Reading an antibody interface on a Pacearchaeota nucleotidyl transferase domain

The surface covered by this antibody Fv combined a partly hydrophobic helical patch with neighboring strands and loops rich in charged side chains. It belonged to a polymerase nucleotidyl transferase domain-containing protein from Candidatus Pacearchaeota. All structures and effects described here came from computational predictions, and none was measured.

Target sequence: MEVFMGIKMSDVGQLCPDVLKAYLKNYSLKLSASEIAKEVKIERRTVSRILNKLVIFNLINYSIQGKNKLFYFDLKKMSTFSLLNLVEINNSINFNFKNKEVSVIISKLLDFFEGIIVFGSYASSKEKDGSDLDIVLLGEKNNHILEDIKKISLIEINEHFVNYKEFKEILKRKNPLAIEISKNHVLFGNFSAIIKIFLEDKLNG

Starting heavy and light chains: VH: QVQLTESGPGLVAPSQSLSITCTVSGFSLKGYLIHWVRQPPGKGLEWLVVIYEDDSPEYNSALKSRLSISKDNSKSQVFLKMNSLQTDDTAMYYCARGTTLKYWGQGTTLTVSS VL: DIELTQSPATLSVTPGDSVSLSCRASQSIGNNLHWYQQKSHESPRLLIKYASSLLSGIPSRFSGSGSGTDFTLSINSVETEDFGMYFCQQFDFFPLTFGGGTKLEIK

Co-folded model of the target and the binder:
């Protein structure tokens, strides 16, 4: 029996989202396999194999600079948007496994906010006693749910209320908060809307 | 417990360079950004520079040509270097943690005098 | 650079009075304004972030309001521990900038 075979993400390798995590700090980066391997702490041969399969599948590009092969996204492709959703969601899932108390807080807040961005020490997995939970709450500033959570939480919550219009504006003008969340974040809620805003900022800037 | 402590030379002659150190405890420098802010005697606050978790800096453009910031994560230290000192650089120098500058050190005094 | 103008420069009051401190930005900064208290020989203390969000541990007699270019810090029924300097700080654009301060002093 002849089976029609399309391109599947499983053909790239199971660590593909973990390899591509290196681009979450800046979707427009051009990186070598060695730079990615160091960043994500995955063996270089595995990283190189995955990146080369992504190139063969026409999902990422590369350029040659001297002796270095530098991999990057075409930010205008729909497949880039889909890959970034996959990578951001995978990052969020990994965060939830590590941070169950925080995940309960996030789950409650998602009833009132369309999107949440975790940044700071929790996003980088460098939290200690005395660490604040730094979050952006995307939507209209509202009501007492946050105050109720703060009253019972052992974690100091440092909230930042930003609606989607404000989020676009602070990225465009390189506001200090916008720079910080662009460099290191974990997304929750409406991933596609947040990623689209990050992509539009890179394409228009 | 979050703590920031500044240390520096105290007294420096004009035209020389200085290095001020911010030593932190109770958190990882890899997880937080650190600001430097100064306050001349009897005057207001002036923001100087921030260093992000990834070691990238953002300098006050008025002072950028004279400032350098770096850090050593293994020693929990952030270093501010300033060149071509003048008497109007006399101030209390603070380091502070976080986007909203919630946690501050006690400051260290720099006097620039001949 | 965004300039912040605080007024008045000095405010002399009796404990129990209610006061308002003004901060005006040279251009719109949305709600990207923070308020600090600084007592003599101490580091600044963050009171209010994003114009109106009171930090944990700050007494409820403190409140903030405003957006765009005009911002107000209010203290309802001043206590003796409240005397000192108050600074606003914008957080919209680099370089981060502070207002010149308002001194709250006993009458």
């Amino acid at each position: 029996m002849e089976v029609f075979m399309g391109i599947k993400m499983s053909d790239v390798g199971q660590l593909c989202p973990d390899v591509l995590k290196a681009y979450l700090k800046n979707y427009s980066l051009k990186l070598s396999a060695s730079e990615i391997a160091k960043e994500v702490k995955i063996e270089r041969r595995t990283v190189s194999r995955i990146l080369n399969k992504l190139v063969i599948f026409n999902l990422i590009n590369y350029s040659i600079q001297g002796k270095n092969k530098l991999f990057y996204f075409d930010l205008k492709k729909m497949s880039t948007f889909s890959l970034l959703n996959l990578v951001e969601i995978n990052n969020s899932i990994n965060f939830n496994f590590k941070n169950k108390e925080v995940s309960v807080i996030i789950s409650k807040l998602l009833d009132f906010f369309e999107g949440i961005i975790v940044f700071g020490s929790y996003a980088s997995s460098k939290e200690k006693d005395g660490s604040d939970l730094d979050i952006v709450l995307l939507g209209e500033k509202n009501n007492h749910i946050l105050e109720d959570i703060k009253k019972i939480s052992l974690i100091e919550i440092n909230e930042h209320f930003v609606n989607y219009k404000e989020f676009k504006e602070i990225l465009k003008r390189k506001n200090p908060l916008a720079i910080e969340i662009s460099k290191n974040h974990v997304l929750f809620g409406n991933f596609s809307a947040i990623i689209k805003i990050f992509l539009e900022d890179k394409l228009n800037g | 417990q979050v703590q920031l402590t500044e240390s520096g030379p105290g007294l420096v002659a004009p035209s020389q360079s200085l290095s001020i150190t911010c030593t932190v405890s109770g958190f990882s420098l890899k997880g937080y950004l650190i600001h430097w802010v100064r306050q001349p005697p009897g005057k207001g606050l002036e923001w100087l520079v921030v260093i992000y978790e990834d070691d990238s800096p953002e300098y006050n453009s008025a002072l950028k040509s004279r400032l350098s910031i770096s850090k050593d994560n293994s020693k929990s230290q952030v270093f501010l270097k300033m060149n071509s000192l003048q008497t109007d650089d006399t101030a209390m120098y603070y380091c502070a943690r976080g986007t909203t500058l919630k946690y501050w050190g006690q400051g260290t005094t720099l006097t620039v005098s001949s | 650079d965004i300039e912040l103008t605080q007024s008045p420069a000095t405010l002399s009051v009796t404990p129990g009075d209610s006061v308002s401190l003004s901060c005006r930005a040279s251009q719109s900064i949305g709600n990207n304004l923070h308020w600090y208290q600084q007592k003599s020989h101490e580091s600044p203390r963050l009171l209010i972030k994003y114009a109106s969000s009171l930090l944990s541990g700050i007494p409820s007699r403190f409140s903030g309001s405003g957006s765009g270019t005009d911002f107000t810090l209010s203290i309802n029924s001043v206590e003796t521990e409240d005397f000192g300097m108050y600074f606003c700080q914008q957080f919209d654009f680099f370089p981060l900038t502070f207002g010149g301060g308002t001194k709250l002093e006993i009458k």

Numbering is sequential along each chain. Antibody residues are labelled heavy or light, and unlabelled residues belong to the target. Initially, the heavy chain reached Ser121, Asp132 and the helix carrying Glu180 and Lys183, while the light chain met Lys141, Glu159 and the stretch around Pro176. Each candidate was built from and compared with the reference, the best design so far.

The first candidate changed heavy Tyr52 to Ile and light Asp92 to Thr. Here was the deal: it was predicted to bind far worse. The tyrosine in CDR-H2 had rested against Ile179, Glu180 and Lys183, and the aspartate in CDR-L3 had formed a salt bridge with Arg173. No reliable complex emerged, so lost reach and lost charge were both plausible causes.

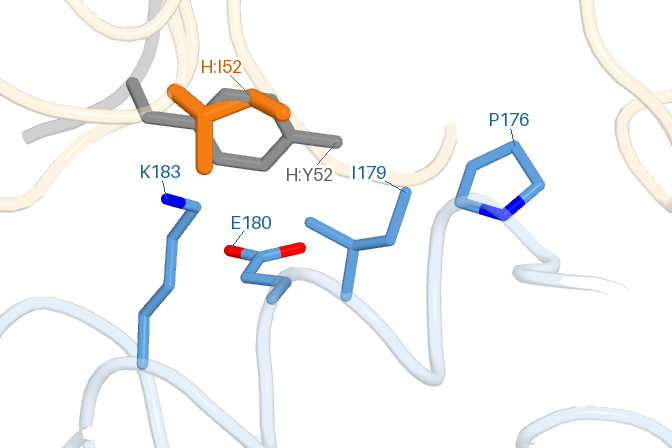
Heavy Tyr52 to Ile, laid onto the earlier pose near Ile179, Glu180 and Lys183, with the old side chain gray, the new one orange and target residues blue. The close-ups each come from a single predicted structure, whose polar contacts are dashed; the text goes by what most predictions agree on, which may be fewer bonds.

Next, heavy Gly26 went to Asn and heavy Tyr52 to Glu. The bottom line was much poorer predicted binding, again without a trustworthy placement. The glycine in CDR-H1 had only grazed Lys128 and Asp129. Glutamate at heavy 52 would have brought negative charge close to Glu180, a likely liability, though its effect was not isolated.

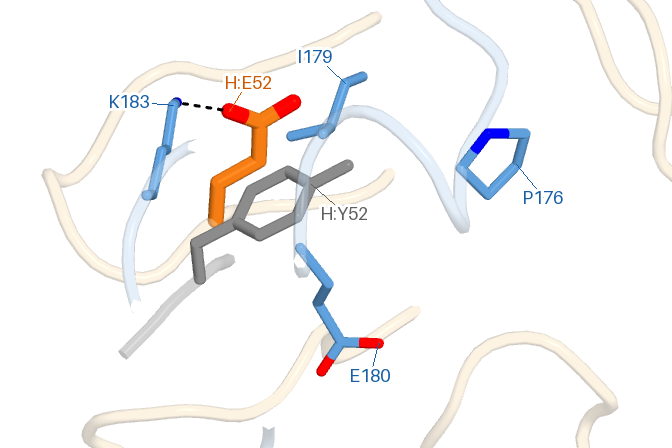
Heavy Tyr52 to Glu, with Pro176, Ile179, Glu180 and Lys183.

Another candidate took heavy Leu33 to Phe and heavy Arg97 to Leu. My read was a probable large loss in affinity. The leucine in CDR-H1 had lain against Glu180, and the arginine in CDR-H3 had paired with Asp132. Crowding by the ring or a hydrophobic group beside the aspartate might have hurt, but the pose was too uncertain to tell.

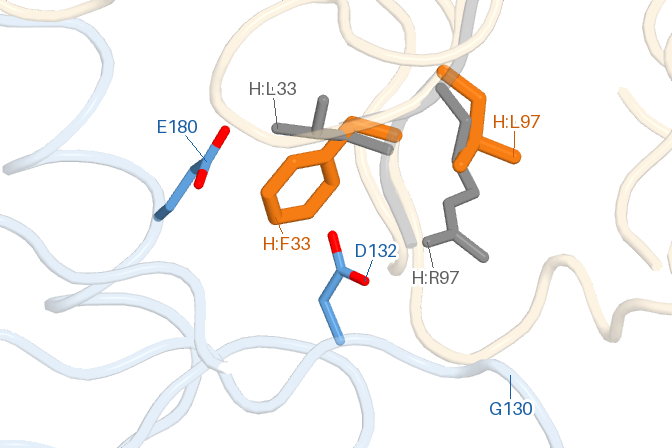
Heavy Leu33 to Phe and heavy Arg97 to Leu, with Asp132 and Glu180.

The outcome of heavy Thr99 to Leu with light Asn31 to Thr was a predicted gain in binding. In CDR-H3, the threonine had touched Leu177 and hydrogen-bonded to Glu180. Leucine gave up that bond but nestled against Phe119, Pro176 and Leu177, while heavy Tyr52 gained a hydrogen bond to the Pro176 backbone. Light 31 made no lasting contact either way, so fuller hydrophobic packing was the likelier explanation. Both mutations entered the reference.

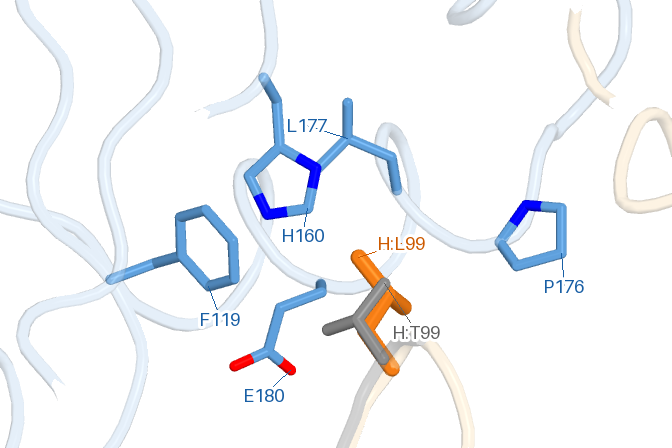
Heavy Thr99 to Leu, with Phe119, Pro176, Leu177 and Glu180.

With heavy Gly31 to Ala and light Leu96 to Phe, the story was weaker modelled binding. The glycine in CDR-H1 had made a backbone hydrogen bond with Ser121, whereas alanine merely leaned on Ser121 and Lys126. The phenylalanine in CDR-L3 pressed more fully on Pro176, but heavy Tyr52 lost its bond there and light Phe94 left Ile179. Added bulk may have displaced useful neighbors.

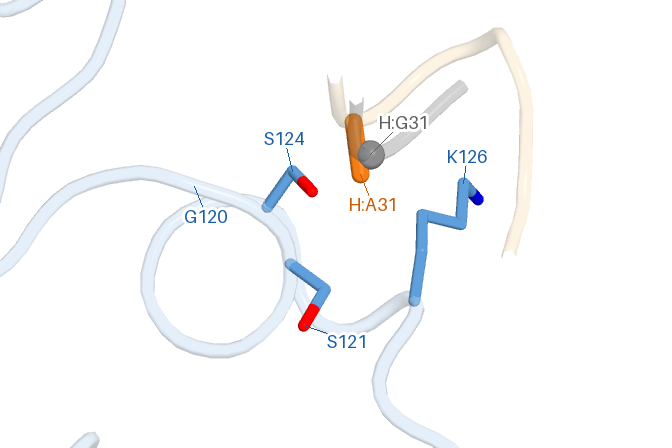
Heavy Gly31 to Ala, with Ser121, Ser124 and Lys126.

For heavy Gly31 to Arg with heavy Leu33 to Pro, the bottom line was poorer predicted binding. Proline kept the contact with Glu180. Arginine lay against Ser121 without the backbone bond, and heavy Lys102 lost a salt bridge to Asp132. Both replacements of heavy Gly31 had thus removed the same bond, suggesting that glycine suited this close approach, although neither was tested alone.

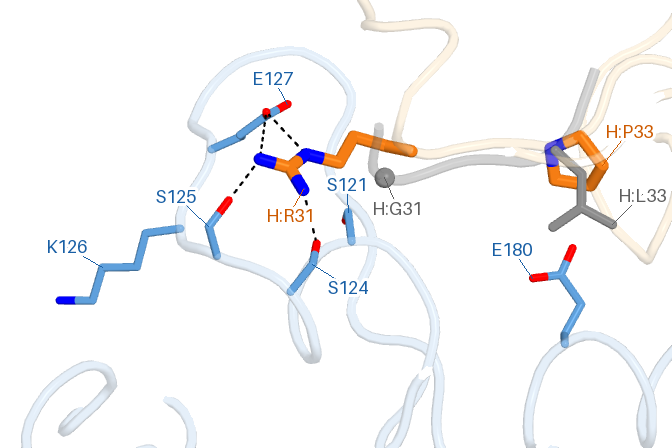
Heavy Gly31 to Arg and heavy Leu33 to Pro, with Ser121, Lys126 and Glu180.

Heavy Ser56 to Asp with light Phe94 to Tyr read as a probable gain in affinity. In CDR-H2, the serine's hydrogen bond to Lys183 became a salt bridge, adding to the attraction from heavy Asp54. The tyrosine in CDR-L3 covered Pro176 and Ile179 as phenylalanine had. The new charge pair was the more visible explanation, and both mutations were carried forward.

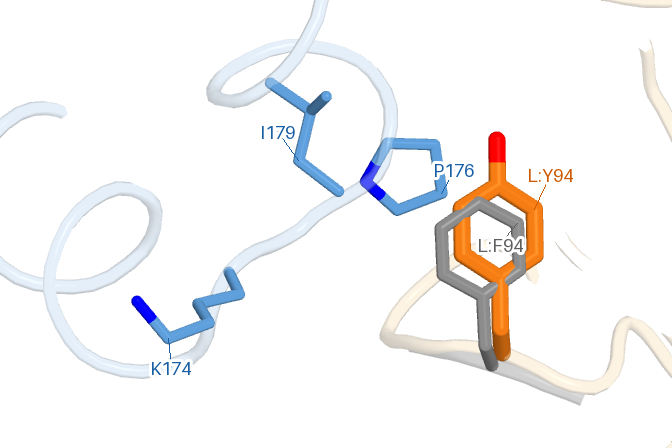
Light Phe94 to Tyr, with Lys174, Pro176 and Ile179.

The outcome of heavy Tyr32 to Phe and heavy Asp56 to Gly was a computed loss of binding. Without its hydroxyl, the CDR-H1 ring still touched Ser121 but no longer hydrogen-bonded to it or to the Asp132 backbone. Heavy Gly31 also lost its bond. Glycine at heavy 56 let go of Lys183, and although heavy Asp55 took up that lysine, the compensation was apparently insufficient.

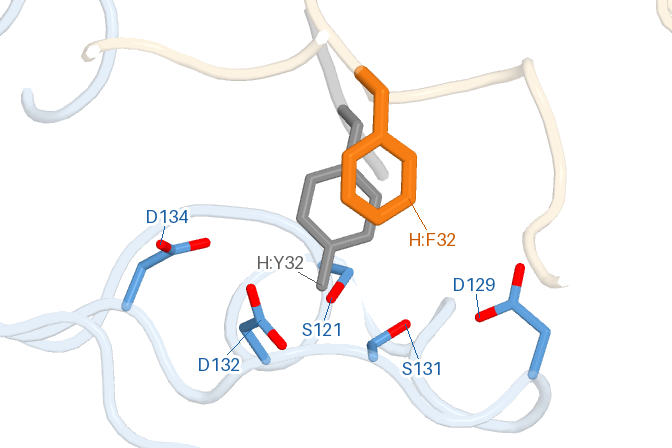
Heavy Tyr32 to Phe, with Ser121, Ser131 and Asp132.

Then came heavy Glu53 to Arg and light Asn32 to His. Here was the deal: the pair was expected to bind worse. The glutamate in CDR-H2 had sat near the like-charged Glu180, and arginine formed a salt bridge there while touching Gly120. In CDR-L1, histidine traded faint contacts with Arg173 and Asn175 for a hydrogen bond to Glu166. These attractive-looking contacts did not explain the result.

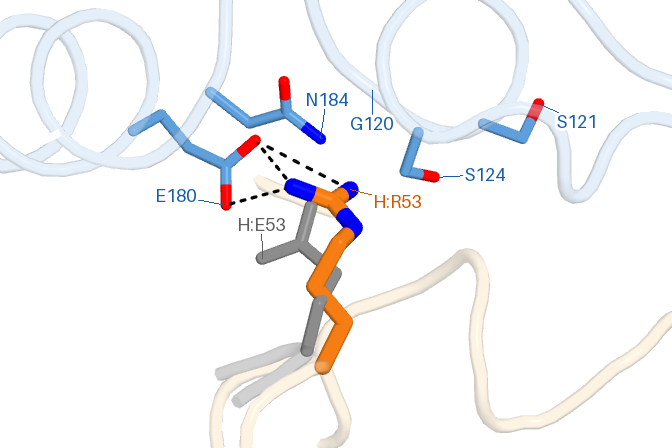
Heavy Glu53 to Arg, with Gly120, Ser121 and Glu180.

The bottom line on heavy Arg97 to Ser with light Ser53 to Gly was essentially unchanged predicted binding. The salt bridge to Asp132 vanished, as did a CDR-L2 hydrogen bond to Lys141, while light Ser56 gained a bond to Glu156. Neither lost contact seemed essential. The earlier setback involving heavy Leu97 therefore probably reflected more than a missing salt bridge. The reference stayed as it was.

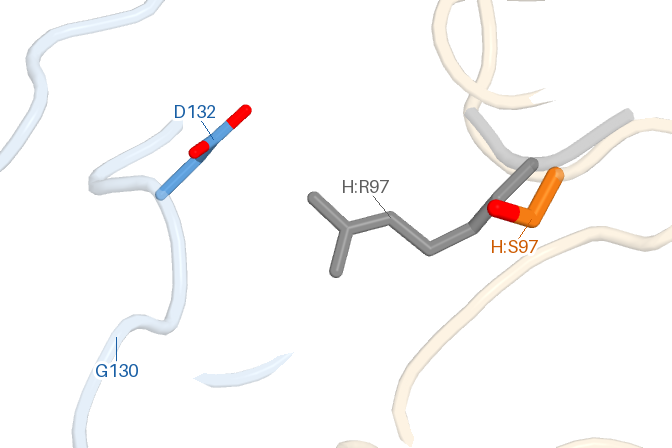
Heavy Arg97 to Ser, with Gly130 and Asp132.

My read on heavy Phe27 to Trp with light Ser52 to His was probably no real difference in affinity. Either ring in CDR-H1 only brushed Lys128, and histidine in CDR-L2 reduced the serine's hydrogen bond with Lys141 to a glancing contact. Both positions appeared peripheral, and neither mutation was kept.

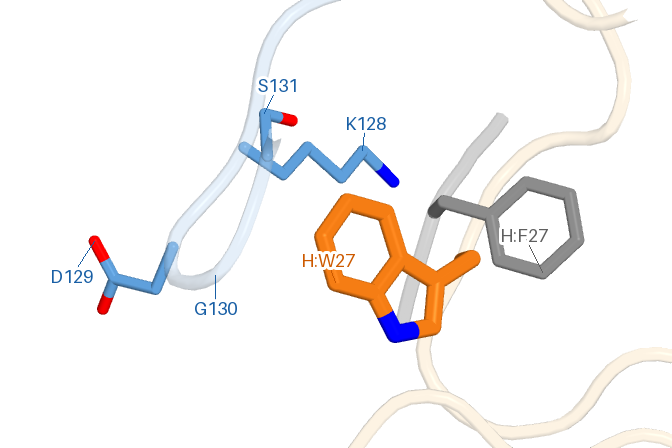
Heavy Phe27 to Trp, with Lys128, Asp129 and Gly130.

The outcome of heavy Leu99 to Pro and light Tyr94 to Thr was a large predicted loss of binding. Between them, the original side chains had covered Phe119, Pro176, Leu177 and Ile179. No dependable pose was found. Shrinking both probably left this hydrophobic patch poorly covered, and proline may also have distorted CDR-H3.

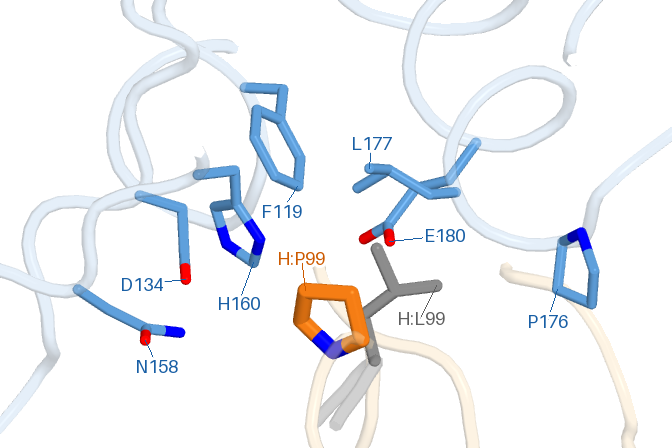
Heavy Leu99 to Pro, with Phe119, Pro176 and Leu177.

With heavy Tyr52 to Arg and heavy Glu53 to Met, the story was better modelled binding. Arginine gave up the ring's contact with Ile179, formed a salt bridge with Glu180 and lay along Lys183. Methionine removed the repulsion with Glu180 and settled on Gly120 and Ser121. Heavy Leu99 reached Glu180, and hydrogen bonds joined heavy Tyr103 to Glu156 and light Asn32 to Asn175, although heavy Gly31 lost its bond to Ser121. Unlike isoleucine or glutamate, arginine offered heavy 52 both length and a complementary charge, which may have helped. The pair was adopted.

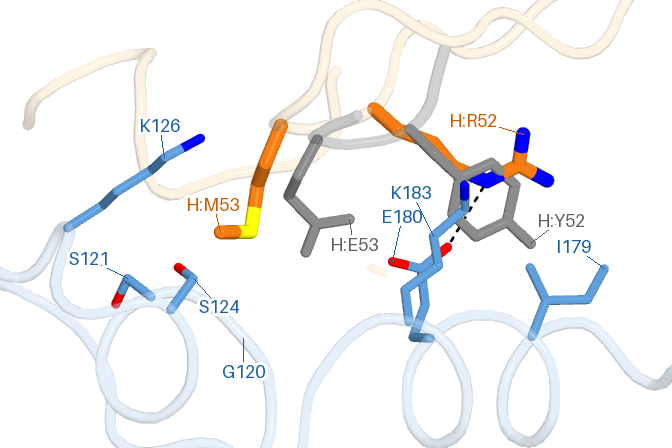
Heavy Tyr52 to Arg and heavy Glu53 to Met, with Gly120, Ser121, Glu180 and Lys183.

For light Phe91 to Leu with light Tyr94 to Phe, the bottom line was poorer predicted binding. Both CDR-L3 replacements still touched Pro176, and light 94 kept Ile179. However, the backbones of light 91 and 92 lost their bonds to Asn175, as did light Asn32, and light Asp92 made a different bond in their place. The ring at light 91 may have held this network in position, though the tyrosine hydroxyl could also have mattered.

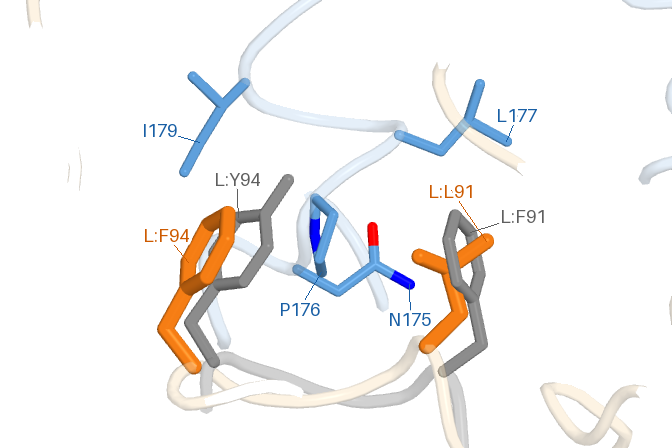
Light Phe91 to Leu and light Tyr94 to Phe, with Asn175, Pro176 and Ile179.

The best design overall carried heavy Arg52, Met53, Asp56 and Leu99, with light Thr31 and Tyr94. It was predicted to bind far better than the start, through a confidently modelled interface.

Final heavy and light chains: VH: QVQLTESGPGLVAPSQSLSITCTVSGFSLKGYLIHWVRQPPGKGLEWLVVIRMDDDPEYNSALKSRLSISKDNSKSQVFLKMNSLQTDDTAMYYCARGLTLKYWGQGTTLTVSS VL: DIELTQSPATLSVTPGDSVSLSCRASQSIGTNLHWYQQKSHESPRLLIKYASSLLSGIPSRFSGSGSGTDFTLSINSVETEDFGMYFCQQFDFYPLTFGGGTKLEIK

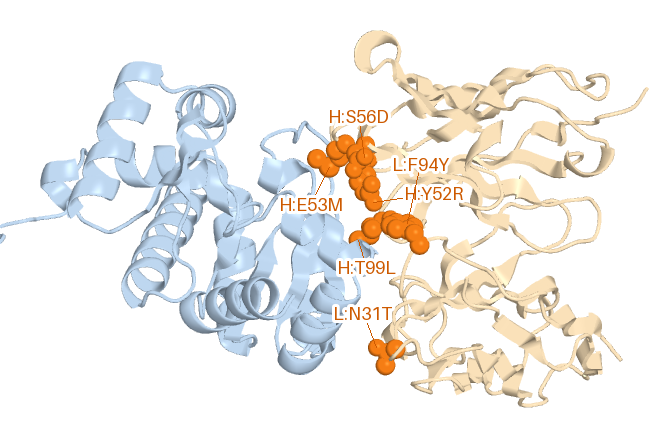
The final complex, with the target pale blue, the antibody pale orange and side chains that differ from the start as orange spheres.

Because mutations came in pairs, lessons about single positions remained inferences. The predictions favored hydrophobic cover over Phe119, Pro176, Leu177 and Ile179, from leucine at heavy 99 and aromatic rings at light 91 and 94. Along the helix, they favored arginine at heavy 52 facing Glu180, neutral methionine at heavy 53, and aspartates at heavy 54 and 56 facing Lys183. They also favored keeping heavy Gly31, Tyr32 and Leu33, along with light Asp92 and the CDR-L3 bonds to Asn175. Heavy 27 and light 52 and 53 appeared tolerant, and heavy 97 accepted serine. They argued against shrinking the side chains over the hydrophobic patch, placing a short or acidic residue at heavy 52, and assuming that every new salt bridge would help.